Side-chain substitutions in a minibinder against an HMA domain-containing protein

The target was an HMA domain-containing protein from Bacillota, or possibly one domain of it.

Target sequence: MMIPVSKWDFIMKAVSVRSYLPGRIRLQSNRLVNNKSLSAQVYQYISSYKEIDTVEVNTVTGSVLLMYKPQILRSNRELAEIEHYIRTHVERRP

Starting binder sequence: SKLKKEIRKLQREFRKVVRELRKLIERELKKDPKYKKYLIEFNFLYAHAQQFKKEVKALGKLSKKDAEDEIDFLVMIIHLLKELRKRLEKAIAQ

A model of the two together, with the target as the first chain:
Amino acid sequence: MMIPVSKWDFIMKAVSVRSYLPGRIRLQSNRLVNNKSLSAQVYQYISSYKEIDTVEVNTVTGSVLLMYKPQILRSNRELAEIEHYIRTHVERRP
Amino acid sequence: SKLKKEIRKLQREFRKVVRELRKLIERELKKDPKYKKYLIEFNFLYAHAQQFKKEVKALGKLSKKDAEDEIDFLVMIIHLLKELRKRLEKAIAQ
Repeated sequence: MMIPVSKWDFIMKAVSVRSYLPGRIRLQSNRLVNNKSLSAQVYQYISSYKEIDTVEVNTVTGSVLLMYKPQILRSNRELAEIEHYIRTHVERRP
Repeated sequence: SKLKKEIRKLQREFRKVVRELRKLIERELKKDPKYKKYLIEFNFLYAHAQQFKKEVKALGKLSKKDAEDEIDFLVMIIHLLKELRKRLEKAIAQ
């Protein structure tokens, strides 16, 4: 692969977007099901962004719930780009 | 096969980048807790790589497409780790 890849492009290939509303995103990944180690790393990583208010990871269903204030999240260019990607890919799968 | 040789080369590079980056992060984190965010991102990327490795082993069937997918993944993850290293090195120099 000759084109630079952001970490969000890498991550989003492994998840599906279950729902999007401004300030509330639900993602799904089978990789998280019964996988406490990966789920903990996902939780820690997402929680490290100050612009995100709430992260919940469900290891039974593989669901990730994100809650945030849209104005604050969109002030972070990286997160704004990911939110835009998510908004345009609701219920899409690889 | 040629694809297997390329995979082994990439796996060696992956292990080298991981080893060097982990050592650098841990060294700097001992000096200053502000570097914890680099450990968090490293752990996130490493956990995804380990999950991918597990998924490849579970396929159980040799195919050209599977080998190409593994090469694509390794190229992507190595790139992301090298970008993390660059950001850390820049932060150290400041």

All structures and effects on binding described here were inferred by computation, not observed in experiments.

Step 1. The substitution Q51E placed an acid on the binder's second helix, where Gln51 had lain against the target's Arg31 and Leu38 and hydrogen-bonded to its Asn35. Predicted affinity fell, and the starting sequence remained the working design. The variant could not be placed reliably on the target. A charged group may have been harder than a neutral amide to shield from water beside Leu38, even with an arginine nearby.

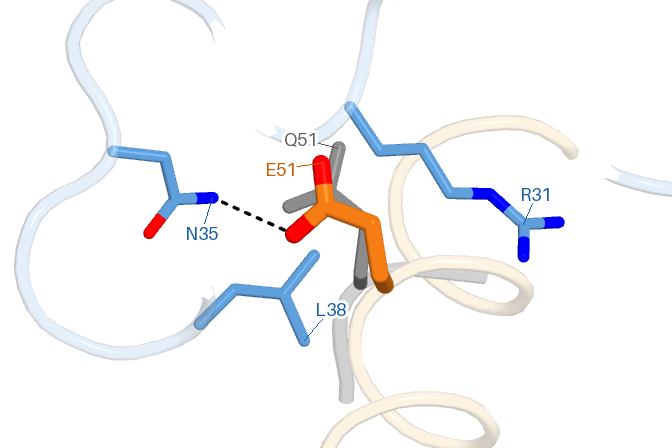
Q51E is shown with the old side chain in gray, the new one in orange, and target residues Arg31, Asn35 and Leu38 in blue. Each close-up shows one of several predicted models, with close polar atoms joined by dashes; some don't hold up in repeat predictions, and the text doesn't count them.

Step 2. N43D and H48N were made together on the second helix. Binder Asn43 had only grazed the target's Gln41, whereas His48 had rested on target Phe10 and Leu38. The pair ranked lower and was dropped. Its binding geometry was uncertain. A small polar asparagine may have covered those hydrophobic residues poorly, but its effect could not be separated from that of the added acid.

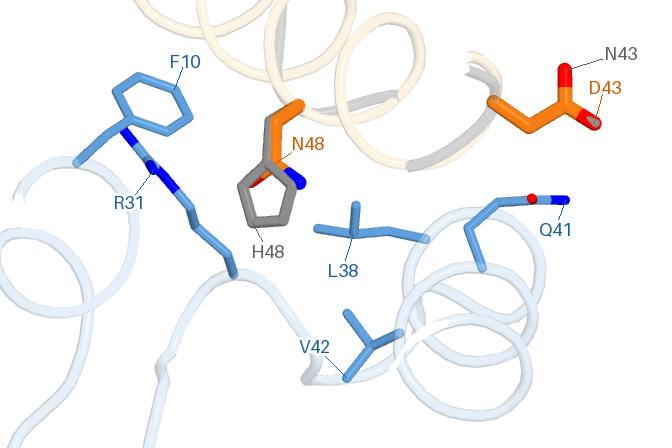
H48N and N43D are overlaid on the working design's pose, near target Phe10, Arg31, Leu38, Gln41 and Val42.

Step 3. On the third helix, M76N replaced a methionine that had touched the target's Phe10. The result was a predicted gain, and the variant became the working design. Asn76 contacted both Val5 and Phe10 of the target, although binder residues Glu41, His48 and Leu80 lost their packing against target Lys7, Phe10 and Ser6, respectively. A compact amide may have suited the edge of the target's N-terminal loop, where backbone groups offer polar partners.

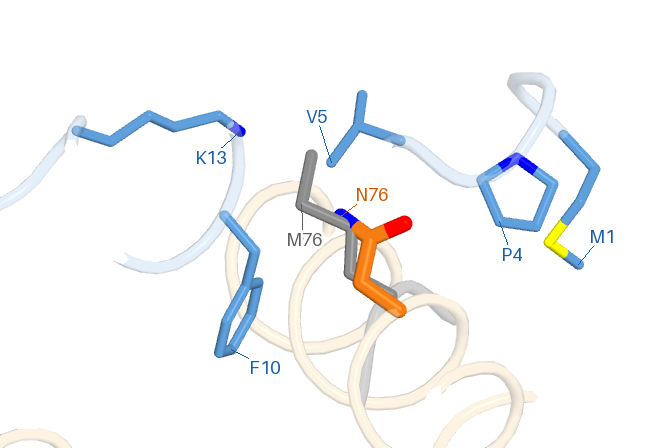
M76N is shown with target Met1, Pro4, Val5, Phe10 and Lys13.

Step 4. E41R, on the second helix, was combined with N76I. Binder Glu41 had formed a salt bridge with the target's Lys7 and leaned on its Tyr45, while Asn76 had met target Val5 and Phe10. The predicted loss was large, and neither substitution was kept. No dependable pose emerged. Turning an attraction to Lys7 into a repulsion was a plausible cause, though the isoleucine could also have contributed.

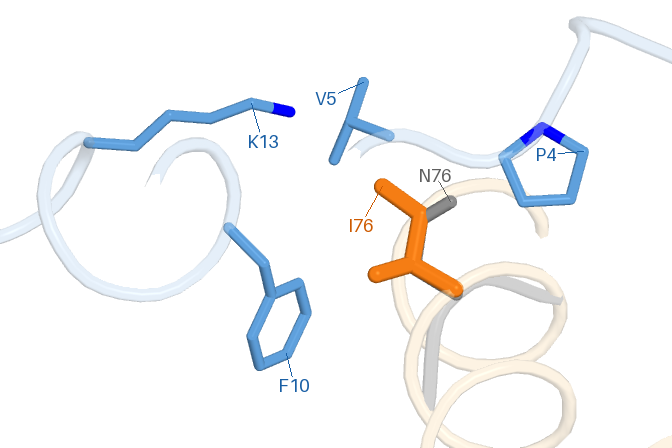
N76I is overlaid on the working design's pose, beside target Pro4, Val5, Phe10 and Lys13.

Step 5. E55F put an aromatic ring in place of the second-helix glutamate that had been paired with the target's Arg31. This variant came out far behind in the prediction and was set aside. Its contacts could not be assigned with confidence. Phenylalanine can stack against arginine but cannot balance its charge, so removal of the salt bridge was the likely cost.

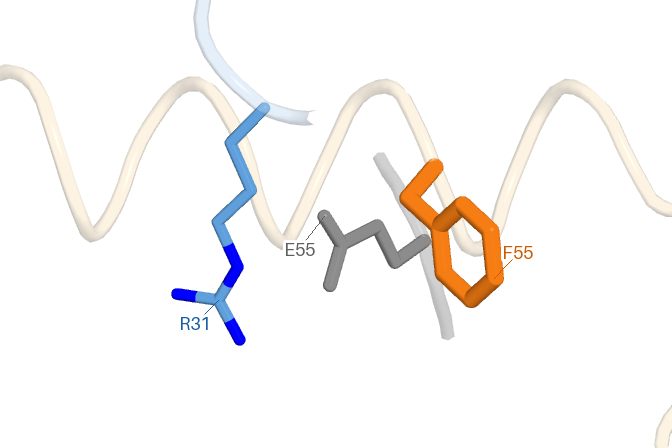
E55F is shown beside target Arg31.

Step 6. Q51Y introduced a larger side chain where the binder's glutamine had touched target Arg31 and Leu38 and hydrogen-bonded to Asn35. It ranked lower, so glutamine stayed. Tyr51 still lay against Arg31 and Leu38, but the hydrogen bond was gone, as was the salt bridge from binder Glu55 to Arg31. The ring apparently preserved the packing at the expense of the surrounding polar interactions.

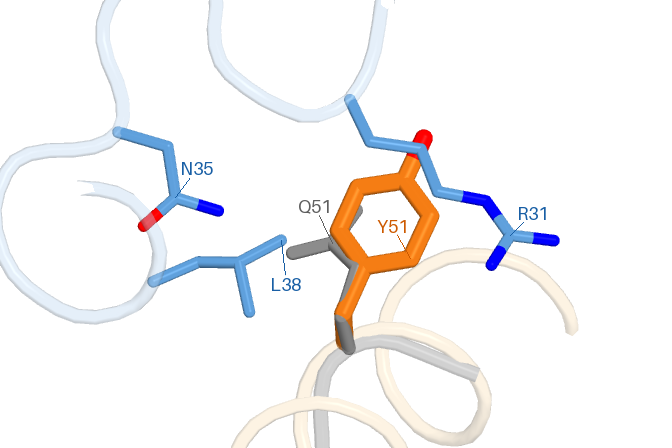
Q51Y is shown among target Arg31, Asn35 and Leu38.

Step 7. I77V trimmed one carbon from a third-helix side chain in contact with the target's Phe10. Predicted affinity was essentially unchanged, and the working design kept isoleucine. Val77 reached the same ring, which suggested that either branched hydrophobic residue could supply this contact.

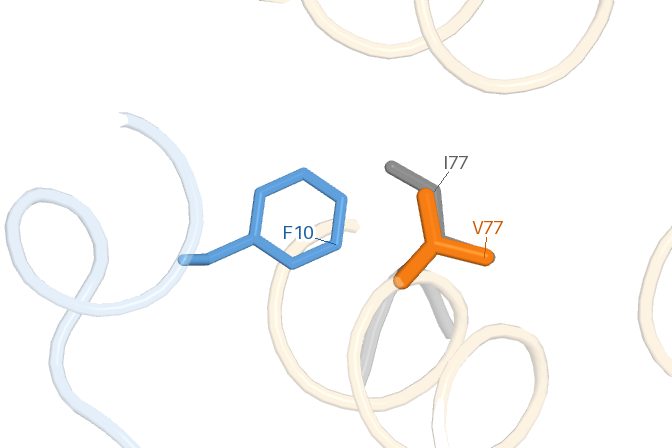
I77V is shown next to target Phe10.

Step 8. F44W and A47P altered the middle of the second helix. Binder Phe44 had nestled among the target's Ile11, Val42 and Tyr45, and Ala47 had sat against target Gln41. Predicted affinity fell steeply, and both substitutions were discarded. The modelled arrangement was too uncertain to interpret. Tryptophan may have crowded the hydrophobic patch, and proline, which lacks a backbone amide hydrogen, may have distorted the helix. Either could have accounted for the result.

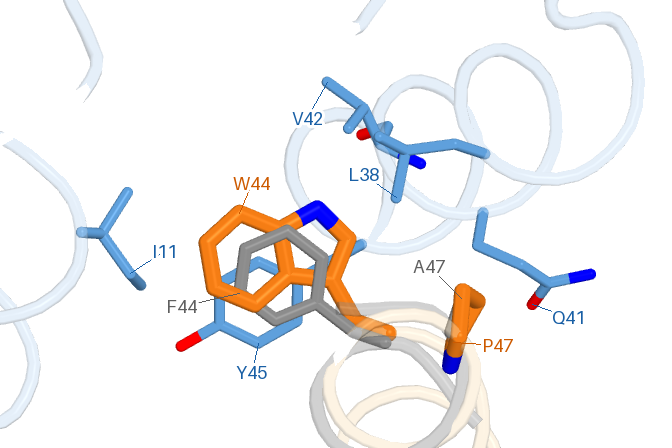
F44W and A47P are overlaid on the working design's pose, with target Ile11, Leu38, Gln41, Val42 and Tyr45.

Step 9. D72E and H79R were paired on the third helix, where Asp72 had brushed the target's Met2 and His79 had rested on its Pro4. The variant came out about level in the prediction and was not adopted. Glu72 made only glancing contact with target Lys13, and Arg79 hydrogen-bonded to target Ser6. This comparison alone could not distinguish two neutral substitutions from two that cancelled.

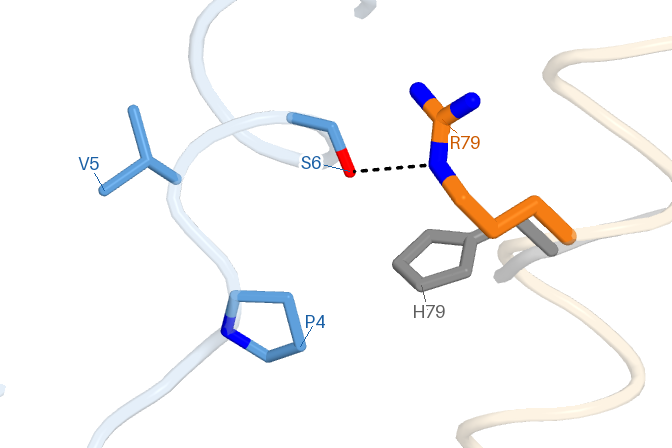
H79R is shown with target Pro4, Val5 and Ser6.

Step 10. D72E was then made alone, lengthening the aspartate that had lain just within reach of target Met2. Predicted affinity rose, and Glu72 joined Asn76 in the working design. The glutamate formed a salt bridge with the target's Lys13, probably because its extra methylene carried the charge far enough. By inference, H79R had offset this benefit in step 9, where the bridge had not formed.

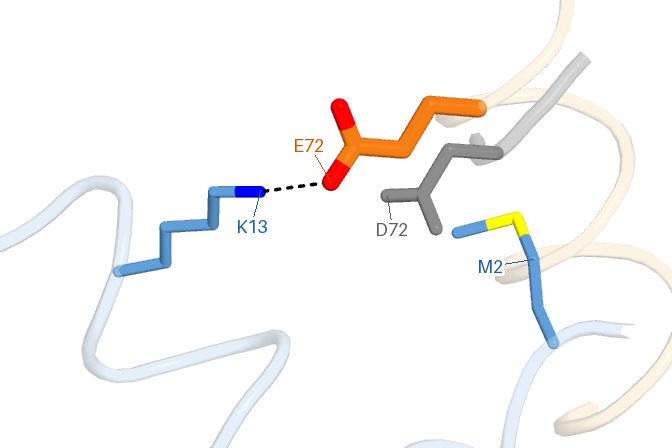
D72E is shown with target Met2 and Lys13.

Step 11. D69E applied the same lengthening about one turn earlier on the third helix, at an aspartate with no persistent contact with the target. The ranking hardly moved, and Asp69 was retained. Glu69 likewise found no lasting partner, although binder Val75 picked up a contact with target Met2. Extra reach seemed to offer little without an opposite charge nearby.

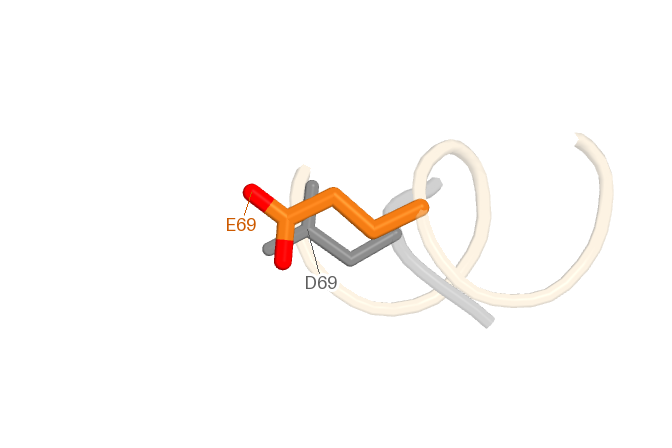
D69E is shown with no target residue close enough to be drawn.

Step 12. H48I and L80I placed isoleucines on the second and third helices. In the working design, His48 had touched the target's Leu38, and Leu80 had lain across its Val5, Lys7 and Phe10. The pair brought a large predicted gain, and both were carried forward. Ile48 now met target Phe10, and Ile80 contacted Ser6, Lys7 and Phe10, while binder Gln51 lost its contact with target Arg31. Enclosing Phe10 with branched hydrophobic side chains from both helices was a likely benefit, but neither substitution could be credited separately.

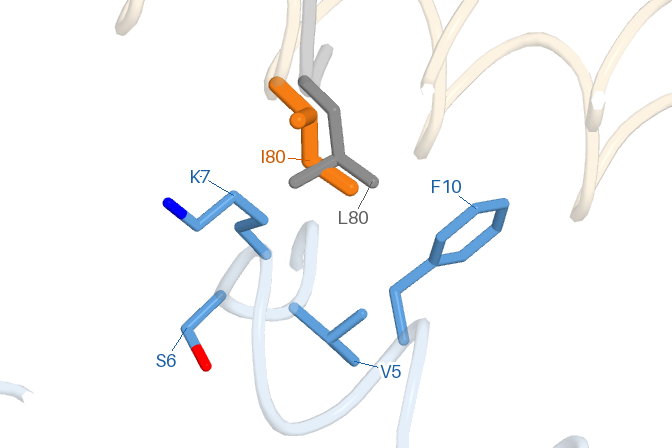
L80I is shown against target Val5, Ser6, Lys7 and Phe10.

Step 13. F44Y was combined with E55H. Binder Phe44 had occupied the patch formed by target Ile11, Val42 and Tyr45, and Glu55 had lain along the target's Arg31 in a salt bridge. The variant ranked far lower and was rejected. Tyr44 kept the same neighbors, whereas His55 had no stable hold on the target. Loss of the ion pair would agree with step 5, although burying a hydroxyl in the hydrophobic patch might have carried its own penalty.

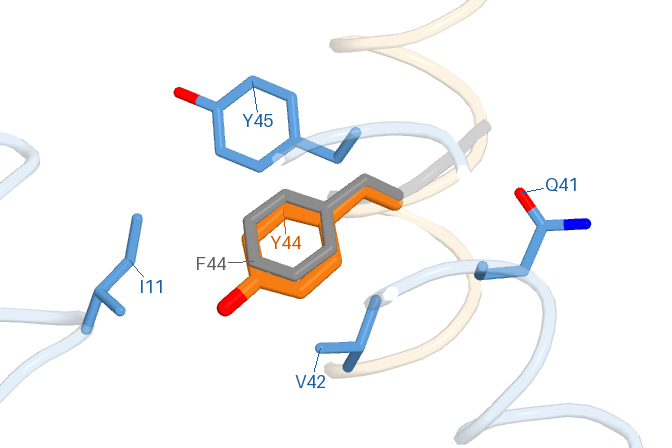
F44Y is shown among target Ile11, Gln41, Val42 and Tyr45.

Step 14. N76I was made on its own. By this stage, binder Asn76 had acquired a hydrogen bond to the backbone of target Val5, in addition to touching Val5 and Phe10. The substitution gave a predicted loss, so asparagine remained. Ile76 contacted both residues, but its side chain could not form the hydrogen bond. Together with step 3, this suggested that a small polar group served better here than a hydrophobic one.

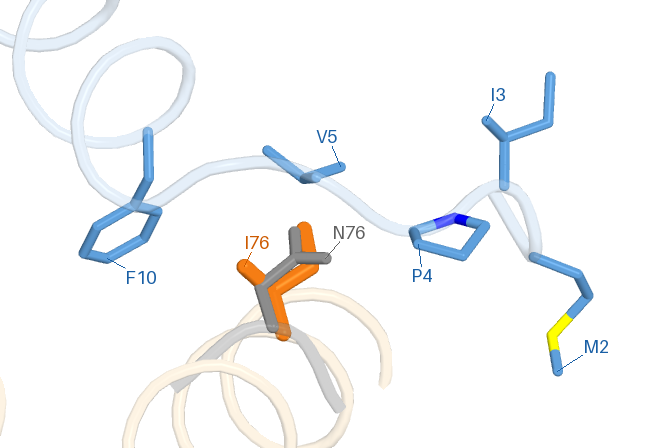
N76I is shown with target Met2, Ile3, Pro4, Val5 and Phe10.

Step 15. Q51E and N76D converted two binder amides into acids. Gln51 had hydrogen-bonded to the target's Asn35 and touched its Leu38, while Asn76 had bonded to the target backbone at Val5 and rested against Val5 and Phe10. The variant came out behind in the prediction, and both amides were kept. Glu51 held on to Asn35 but left Leu38. Asp76 retained its packing and exchanged the backbone hydrogen bond for a salt bridge with target Lys13. Because Q51E had already ranked lower alone, the effect of Asp76 remained unclear, but the new ion pair evidently did not make up for what was lost.

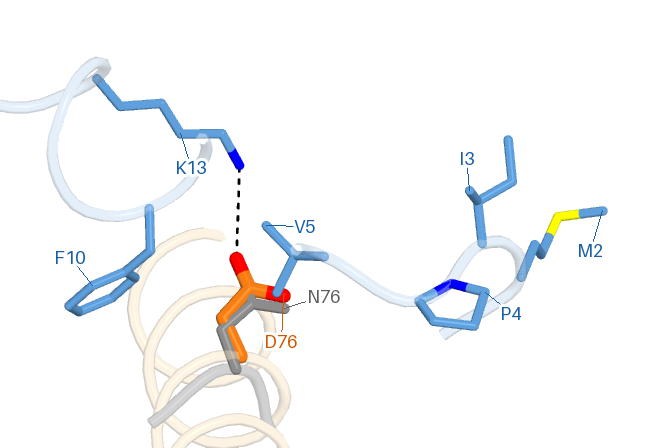
N76D is shown with target Met2, Ile3, Pro4, Val5, Phe10 and Lys13.

Step 16. I80M put a longer, unbranched chain where the binder's isoleucine had contacted target Ser6, Lys7 and Phe10. Predicted affinity fell, leaving the working design as it was. Met80 reached Lys7 and Phe10 but not Ser6, and binder Ile77 also parted from Phe10. The more flexible methionine probably loosened the fit around that ring.

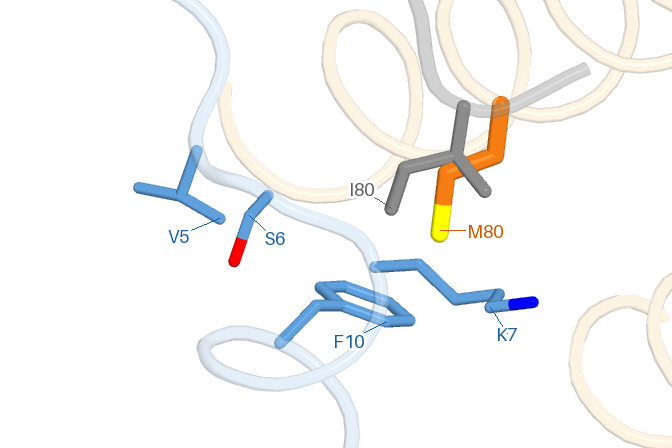
I80M is shown against target Val5, Ser6, Lys7 and Phe10.

Step 17. E41W replaced the binder glutamate that had paired with target Lys7 and leaned on target Tyr45. A large predicted loss followed, and Glu41 was retained. Trp41 lay against the target's Met2 and Tyr45, and the binder shifted position. Binder Asn76 and His79 now engaged Lys7, and Gln51 regained target Arg31, but Ile48, His79 and Ile80 lost their respective contacts with target Phe10, Pro4 and Ser6. Removing the salt bridge and adding bulk appeared to have pulled the interface out of register.

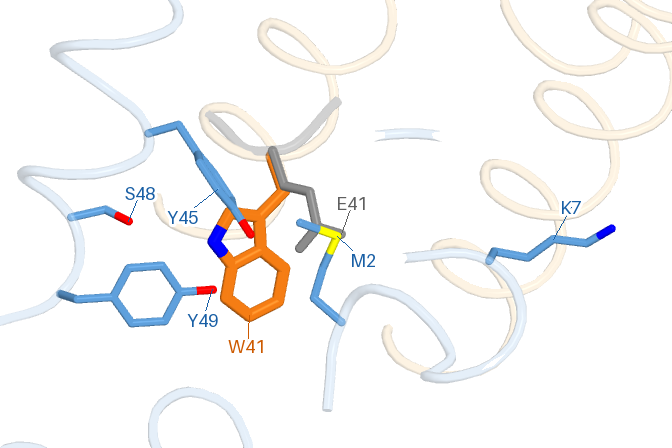
E41W is shown with target Met2, Lys7, Tyr45, Ser48 and Tyr49.

The best design in the series was the one from step 12, which carried H48I, D72E, M76N and L80I. It ranked far higher than the start, and its interface was predicted with confidence.

Final binder sequence: SKLKKEIRKLQREFRKVVRELRKLIERELKKDPKYKKYLIEFNFLYAIAQQFKKEVKALGKLSKKDAEDEIEFLVNIIHILKELRKRLEKAIAQ

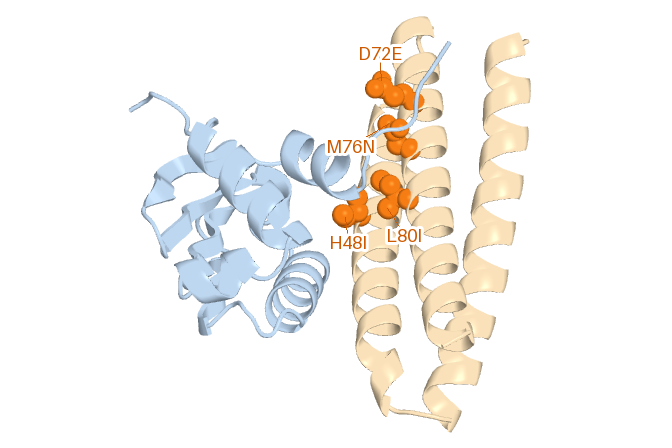
The whole final complex is shown with the target in pale blue, the binder in pale orange, and the side chains that differ from the start as orange spheres.

Taken together, the predictions favored a binder that covered two hydrophobic sites. The target's Phe10 was surrounded by binder Ile48, Phe73, Ile77 and Ile80. Branched aliphatic residues suited positions 48 and 80 as a pair, and valine served about as well as isoleucine at 77. The target's Ile11, Val42 and Tyr45 received binder Phe44, flanked by Ile40 and Ala47, although none of these binder positions was varied alone.

Around those sites, the predictions favored specific polar partners. Binder glutamates at 41 and 55 paired with target Lys7 and Arg31, and every variant that replaced either ranked far lower. Neutral amides were preferred at binder positions 51 and 76, where they hydrogen-bonded to target Asn35 and the backbone of target Val5. Glutamate was favored over aspartate at 72, though the reason was less secure, since in the final model it lay against target Met2 without the bridge to Lys13.

The predictions argued against aromatic residues at binder positions 41 and 55, glutamate or tyrosine at 51, methionine or isoleucine at 76, and methionine at 80. Larger rings at 44, proline at 47, asparagine at 48 and arginine at 79 also appeared unfavorable, but on the weaker evidence of paired substitutions.